Let's begin with an aspartate. It sat on a loop of our target, a DUF4180 domain-containing protein from Labedella, just ahead of a helix bearing proline, leucine and phenylalanine. Our binder, a nanobody, therefore faced a negative charge right beside a hydrophobic surface. Every structure and binding outcome I describe came from computational prediction, and none was measured.

Here was the target: MESITYGENTVLLVDELGGALSTPDDATTLLEAAFSEHATVVAVPVGRFDPLFFDLSTGFAGEFLQKFVTYRIAIAIVGDISETIAGSAALSAFVVESNRGAHVWFVPDVSAIESLVGRLDPR

And here was the starting nanobody: QVQLQESGGGLVQAGGSLRLSCAASGTISGISSMGWYRQAPGKERELVAGIFISGSTVYADSVKGRFTISRDNAKNTVYLQMNSLKPEDTAVYYCAVFRISGGGRYKLYYYWGQGTQVTVSS

Backbone model:
């Protein structure tokens, strides 16, 4: 995994290729990597998630993402889920509310993270 | 492109069983997750059961203990075993496959079957 830095914020870039993220324990593994790299943000390509992550009724997104909130590491979900959002009012609302905050961001690409790190608490 | 065909629906008396199958044509990798959804008249489509890429499963509370999702990756087929059926289970059942495709690994797609009717009589 590579990283990029914006001021005091290090963003851990999760590789596009790898096993599907499908359990809350997978979030713990990413958080351990983030702590090892002193990252404040973990950027995850949408294709690394099990697609059932994006069906909120499975409960997976809630459990997975809560780990990041608990450990105060932001997560950026990178890519295009527009077709999925169009089919789900619940997901659309979740994306809108998440993007207003400082914990979970749905962004089209990694470069969009630069403007969001200003919302994070000082390390 | 993925096309899905459900089968195994029908009319059954309460307490009975049905087994739904969904055969996929086209390219499905073993890394796709799959699910069964249902829609009763006047209601929104709801998840019944999902099977993650890892093989882990999830079920709606209303069907836990009665329904079992499984798949056979070699046959590109997902199954729903429905036991102890109730009239409230009456709906059109759709299978779904979730896929990553397009010009990058950053786009998600859903593929839906045409649906199969399940009717549970009192």

I have numbered each chain sequentially, without an antibody scheme. That aspartate was the target's Asp50, and the binder surrounded it with Ser33 from CDR1 and Phe52 and Ile53 from CDR2. CDR3 ran past the target's Pro51 and Phe54 and paired its backbone with Asp80. Each variant was built from, and compared with, the best design so far, which I call the parent sequence.

With the binder's Ile53 mutated to Met, predicted affinity fell sharply. The CDR2 isoleucine had rested against the target's Ala20 and Asp50, hydrogen bonding to the latter through its backbone. The variant could not be placed reliably on the target. Methionine is also hydrophobic, so perhaps its longer, unbranched shape was the trouble.

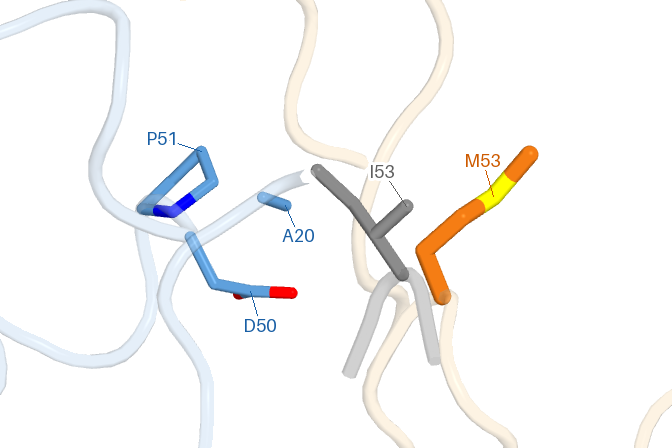
Ile53 to Met is shown with the old side chain in gray, the new in orange, and the target's Ala20, Asp50 and Pro51 in blue. Dashes in these pictures mark polar contacts in a single prediction; a bond that most other predictions lack is treated as absent in the text.

Versus the parent sequence, the Phe98 to Ile variant was predicted to be the stronger binder. Both side chains, early in CDR3, touched the target's Pro51 and Leu52, but the neighbours changed. The binder's Ile100 left Gly47 for Pro51 and Phe54 on the target, and its Arg105 traded contacts with Leu17 and Gly47 for a salt bridge to Glu83. Removing the ring may have let the loop settle onto the hydrophobic surface. This mutation was carried forward.

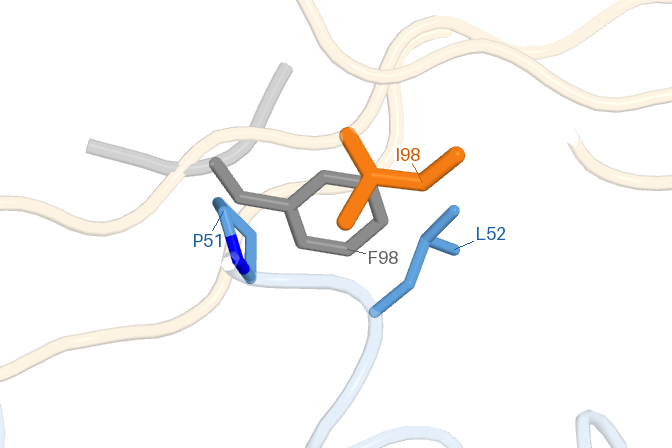
Phe98 to Ile is shown beside the target's Pro51 and Leu52.

For Phe52 to Leu in CDR2, the computed verdict was a setback. Leucine reached the same target residues as the ring had, Ser22, Asp50, Leu52 and Phe60, so the contacts alone did not explain the loss.

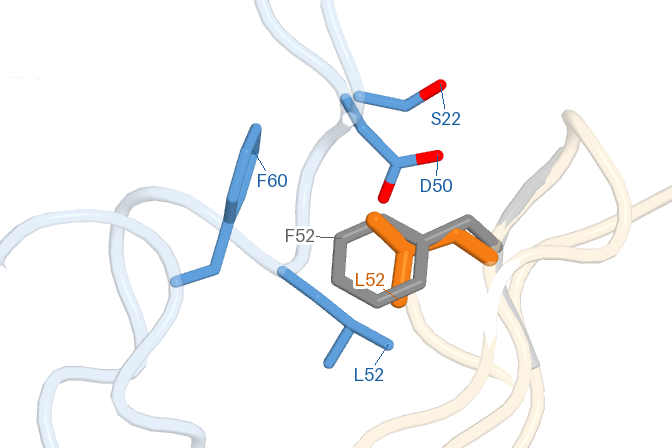
Phe52 to Leu is shown among the target's Ser22, Asp50, Leu52 and Phe60.

When Ile53 went to Val and Arg99 to Ile, modelled affinity decreased. Valine kept the backbone hydrogen bond to the target's Asp50, but leaned on Ala20 in place of that aspartate. Position 99, in CDR3, only grazed the target's Pro51 either way. Although the binder's Ile31 gained contacts, the losses included Ser54's hydrogen bond to the target's Ser22. A shorter side chain may have unsettled CDR2, but neither mutation was tested alone.

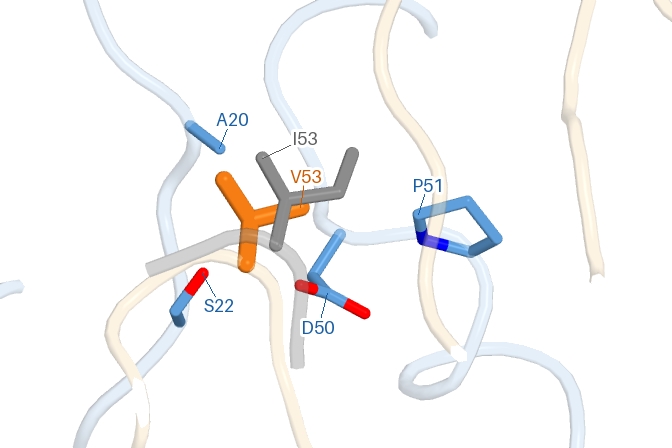
Ile53 to Val is shown near the target's Ala20, Ser22, Asp50 and Pro51.

Against the parent sequence, the CDR3 variant with Ile100 to Leu and Tyr106 to Trp was expected to bind more strongly. Leucine held on to the target's Pro51 and Phe54 and also reached Val46. Tryptophan did what tyrosine had been doing in the parent, lying against the target's Val46, Gly47 and Gly79, with backbone hydrogen bonds to Asp80 and Thr84. Fuller hydrophobic packing plausibly outweighed a lost salt bridge between the binder's Lys107 and the target's Glu83. The credit belonged to the pair, and both mutations were kept.

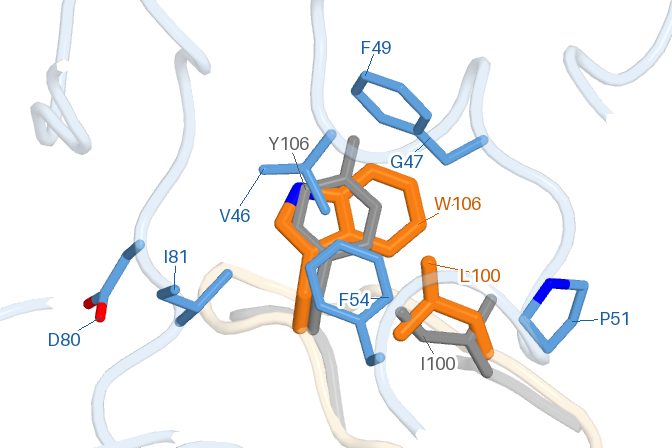
Ile100 to Leu and Tyr106 to Trp are shown with the target's Val46, Gly47, Pro51, Phe54 and Asp80.

Ser33 to Ala with Phe52 to Arg amounted to a large predicted setback. Serine had hydrogen bonded to the target's Asp50, and phenylalanine had covered its Leu52 and Phe60. No trustworthy complex emerged. You might expect arginine to suit a nearby aspartate, but this pair removed a hydroxyl and brought charge to a partly oily surface, and either could have hurt.

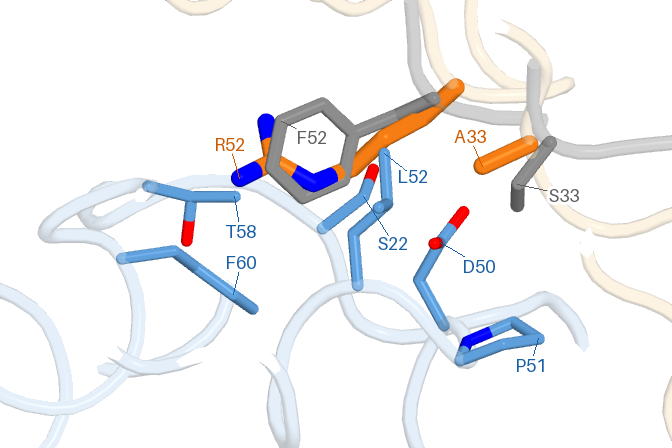
Ser33 to Ala and Phe52 to Arg are laid onto the parent's pose by the target's Asp50, Leu52 and Phe60.

Given Phe52 to Tyr and Tyr110 to Asp, computed affinity dropped steeply. In the parent, Tyr110 of CDR3 had hydrogen bonded to the target's Asp55, so an aspartate there risked repulsion. The added hydroxyl at binder position 52 might also have fitted poorly near the target's Leu52 and Phe60. Without a dependable structure, both remained guesses.

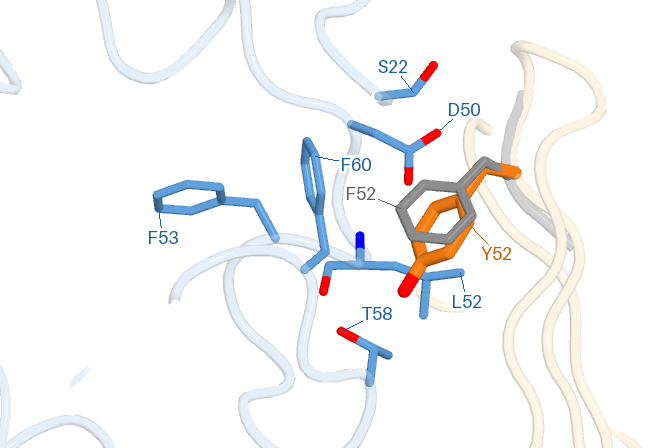
Phe52 to Tyr is laid onto the parent's pose near the target's Ser22, Asp50, Leu52 and Phe60.

Next to the parent sequence, the variant with Ser33 to Tyr and Val58 to Asn was predicted to bind far more weakly. Its position on the target was uncertain. Tyrosine was probably too bulky for serine's place beside the target's Asp50, while asparagine put a polar group where the CDR2 valine had met the target's Thr58.

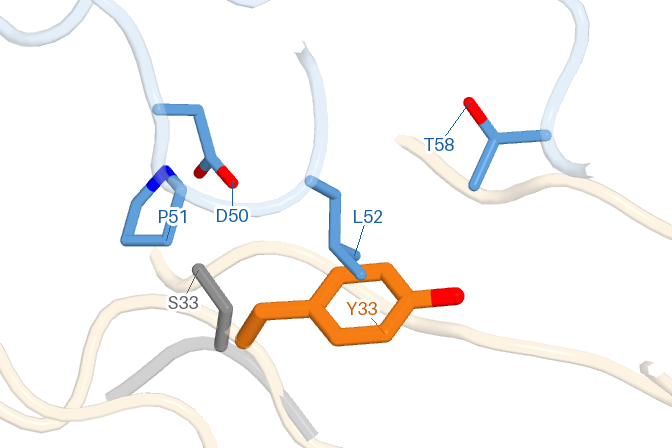
Ser33 to Tyr is overlaid on the parent's pose with the target's Asp50, Pro51, Leu52 and Thr58.

For Ile51 to Pro with Ile98 to Leu, the prediction was a severe setback, with no clear binding arrangement. The binder's Ile51 had scarcely reached the target's Leu52, but proline could have distorted the backbone leading into CDR2. Leucine, meanwhile, moved the branch point of a side chain that had fitted against the target's Pro51 and Leu52. The two effects could not be separated.

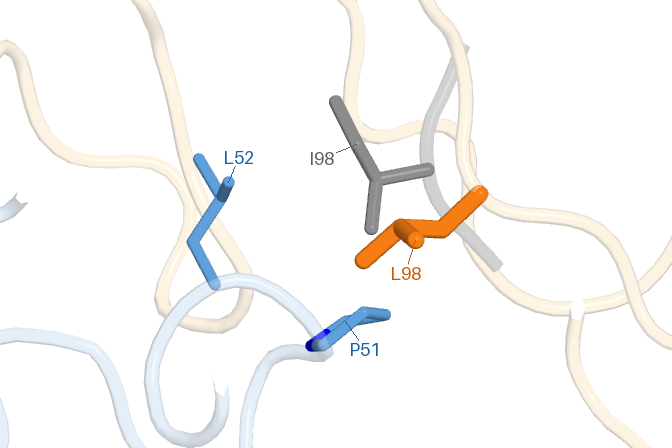
Ile98 to Leu is laid onto the parent's pose beside the target's Pro51 and Leu52.

With Ser56 to Gly and Leu100 to Glu, expected affinity fell a long way, and the nanobody found no convincing seat. Ser56 in CDR2 had only brushed the target's Ser22 and Thr23, whereas Leu100 had nestled among its Val46, Pro51 and Phe54. Burying a carboxylate there seemed the likelier cost, though glycine may also have loosened CDR2.

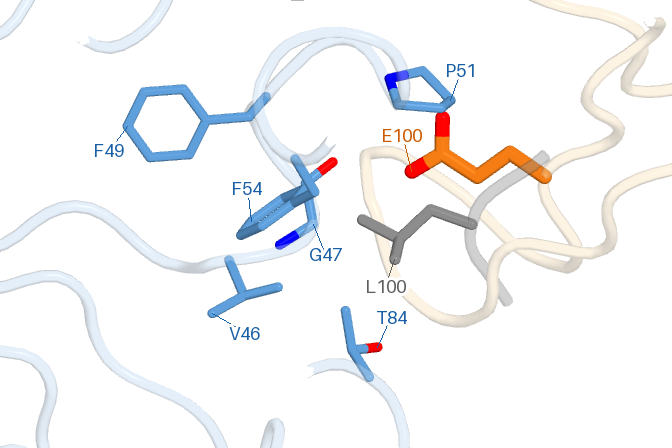
Leu100 to Glu is overlaid on the parent's pose among the target's Val46, Pro51 and Phe54.

Compared with the parent sequence, the variant carrying Ile53 to Trp and Leu100 to Pro was modelled as a much weaker binder. Its contacts could not be assigned with confidence. Tryptophan may have crowded the target's Ala20 and Asp50, and proline may have constrained CDR3 while giving up leucine's reach into the hydrophobic patch.

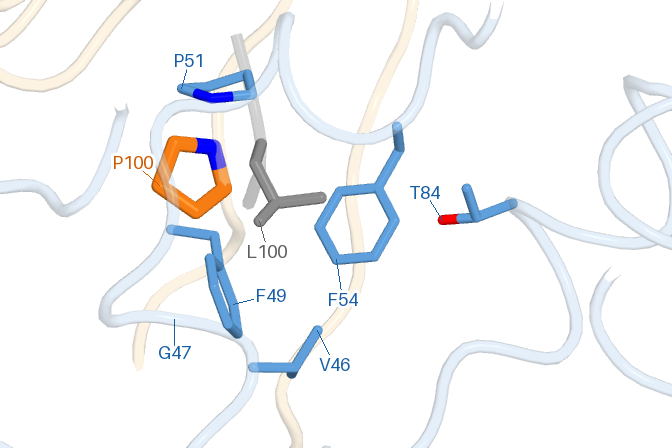
Leu100 to Pro is shown with the target's Val46, Pro51 and Phe54.

Val58 to Ile with Lys107 to Gln added up to a predicted setback. Binder position 58 still met the target's Thr58, and position 107 in CDR3 still met Glu83, so the contacts offered no explanation. Losing a positive charge near an acidic stretch of the target was one possibility.

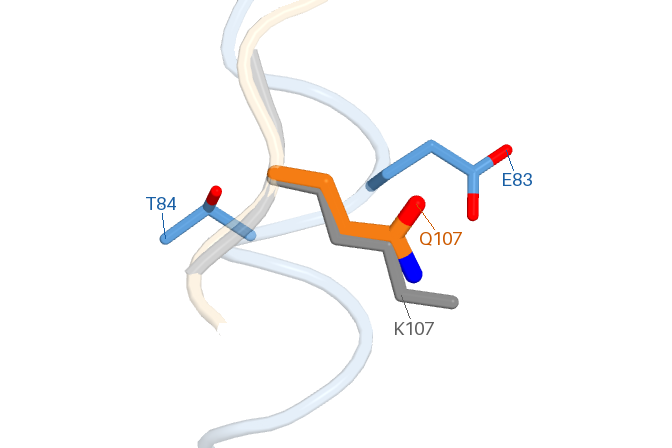
Lys107 to Gln is shown next to the target's Glu83 and Thr84.

After Ser56 to Pro and Leu108 to Gly, computed affinity was greatly reduced, and no reliable complex was found. Leu108 in CDR3 had lain across the target's Pro51 and Phe54, with a backbone hydrogen bond to Thr84. Glycine had no side chain to cover that surface, and proline might have strained the CDR2 turn as well.

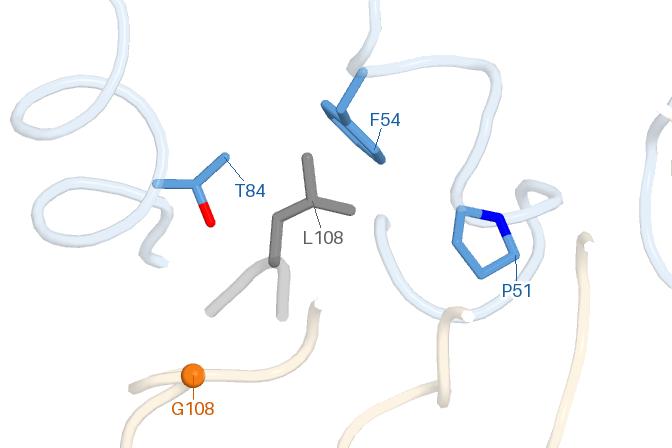
Leu108 to Gly is laid onto the parent's pose by the target's Pro51, Phe54 and Thr84.

Versus the parent sequence, the variant with Met34 to Lys and Phe52 to Leu was predicted to bind more tightly. Position 34 in CDR1 hardly touched the target's Leu52 before or after, and the new leucine kept phenylalanine's partners. Nearby, though, the binder's Ile53 and Ser54 gained backbone hydrogen bonds to the target's Ser22, and its Ser33 reached Pro51, while its Lys107 left Glu83.

You'll remember that Phe52 to Leu alone had lost ground. Its effect may have depended on Lys34, or on the CDR3 mutations acquired since, or Lys34 may have supplied the gain itself. Both mutations entered the parent sequence.

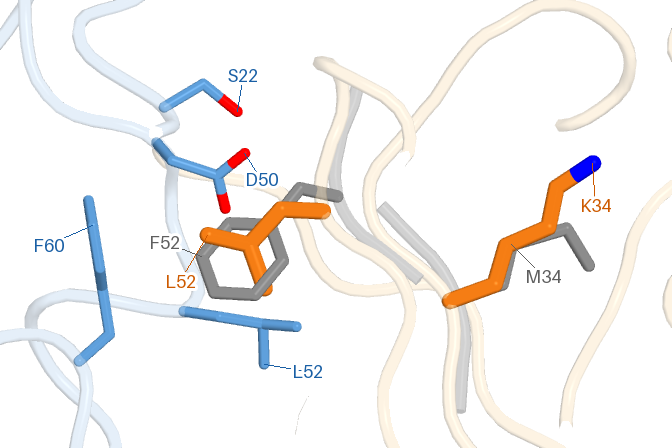
Met34 to Lys and Phe52 to Leu are shown with the target's Ser22, Asp50, Leu52 and Phe60.

For Leu108 to Ser, the computed result was a major setback. Serine preserved the backbone hydrogen bond to the target's Thr84 but lost the packing against Pro51 and Phe54. The newly gained CDR2 bonds to the target's Ser22 disappeared too. Being a single mutation, this was our clearest suggestion that position 108 needed hydrophobic bulk.

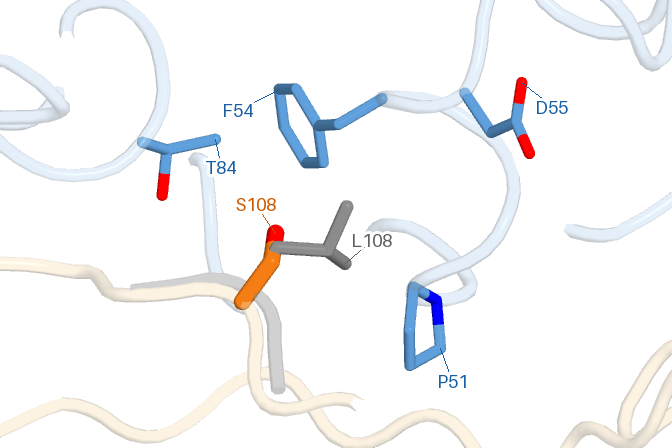
Leu108 to Ser is shown near the target's Pro51, Phe54, Asp55 and Thr84.

With Leu100 to Thr and Trp106 to Gly, predicted affinity declined heavily. Threonine touched the target's Gly47 in place of Val46, Pro51 and Phe54, and glycine retained only the backbone pairing with Asp80. The nanobody shifted, its framework Leu47 moving from the target's Ser57 and Thr58 to Asp55. Together, the two larger side chains had apparently anchored CDR3.

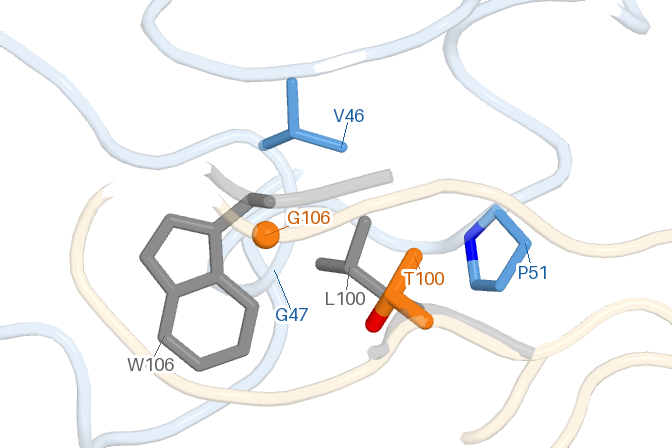
Leu100 to Thr and Trp106 to Gly are shown by the target's Val46, Gly47 and Pro51, with the parent laid onto the new pose.

Relative to the parent sequence, the variant taking the binder's Leu52 to Ala and Val58 to Ile was expected to bind more weakly. Alanine kept only the target's Phe60, losing Ser22, Asp50 and Leu52. The binder's Ile58 and Ser56 now reached Phe60 too, but this seemingly failed to make up for the missing bulk and the loss of CDR2's backbone bonds to Ser22.

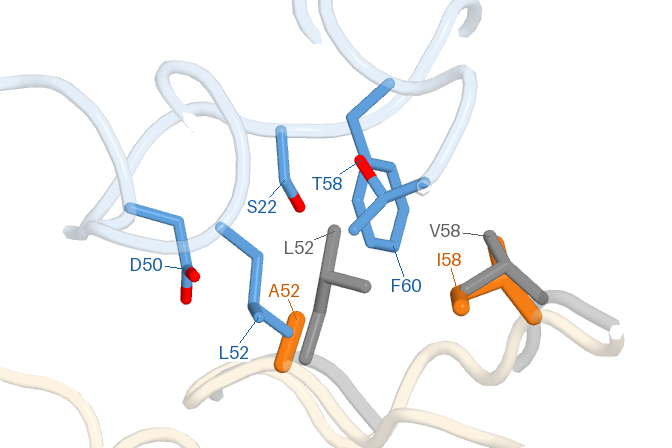
Leu52 to Ala and Val58 to Ile are shown among the target's Ser22, Asp50, Leu52, Thr58 and Phe60.

Ser33 to Asp came out as a large predicted setback, with no credible placement on the target. Serine had hydrogen bonded to the target's Asp50 while tucked against Pro51 and Leu52. Aspartate presumably replaced that bond with repulsion between two negative charges.

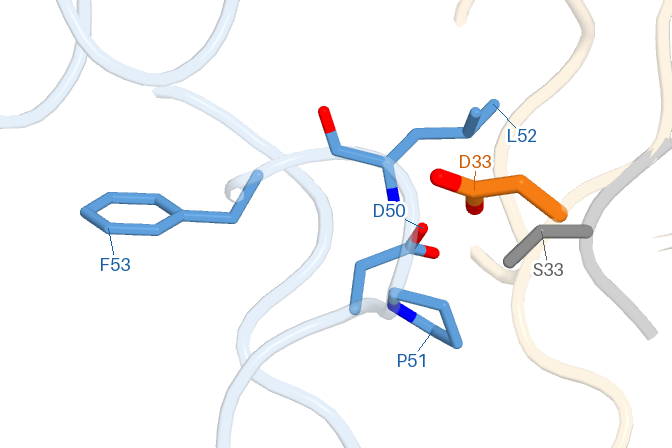
Ser33 to Asp is laid onto the parent's pose beside the target's Asp50, Pro51, Leu52 and Phe53.

The best design overall therefore carried Met34 to Lys, Phe52 to Leu, Phe98 to Ile, Ile100 to Leu and Tyr106 to Trp. It was predicted to bind far better than the starting nanobody, through a confidently modelled interface.

Here was its sequence: QVQLQESGGGLVQAGGSLRLSCAASGTISGISSKGWYRQAPGKERELVAGILISGSTVYADSVKGRFTISRDNAKNTVYLQMNSLKPEDTAVYYCAVIRLSGGGRWKLYYYWGQGTQVTVSS

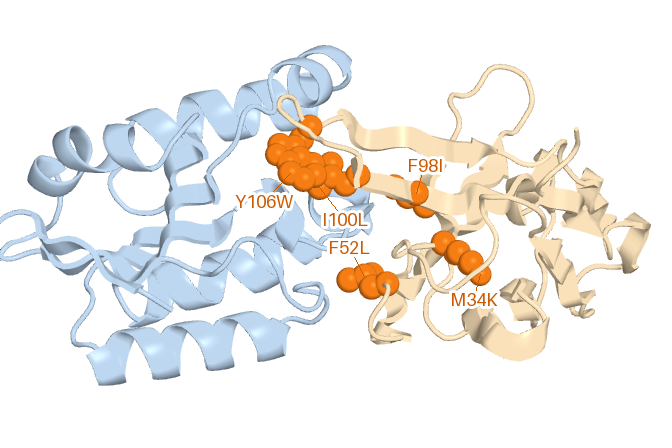
The whole final complex is shown with the target in pale blue, the binder in pale orange and the mutated side chains as orange spheres.

So what did this target want? Over its Val46, Pro51, Leu52 and Phe54, the predictions favored a hydrophobic CDR3, with isoleucine at 98, leucines at 100 and 108, and a large aromatic at 106. Backbone hydrogen bonds to the target's Asp80 and Thr84 accompanied that packing. Around it, the binder's Tyr37 and Tyr110 bonded to Asp55, and its Arg105 paired with Glu83.

Around the target's Asp50, they favored a small hydrogen bond donor at binder position 33, isoleucine at 53, and a CDR2 close enough to bond with Ser22. Binder position 52 did best with a substantial nonpolar side chain, leucine coming out ahead only in the variant that also carried Lys34.

What the predictions most clearly discouraged was an acid at 33, methionine at 53, or a small polar residue at 108. Paired mutations also cautioned, less directly, against charge at 52 or 100, an acid at 110, and proline or glycine substitutions in the binding loops. The favored designs kept the hydrophobic patch covered and offered that central aspartate a serine hydroxyl.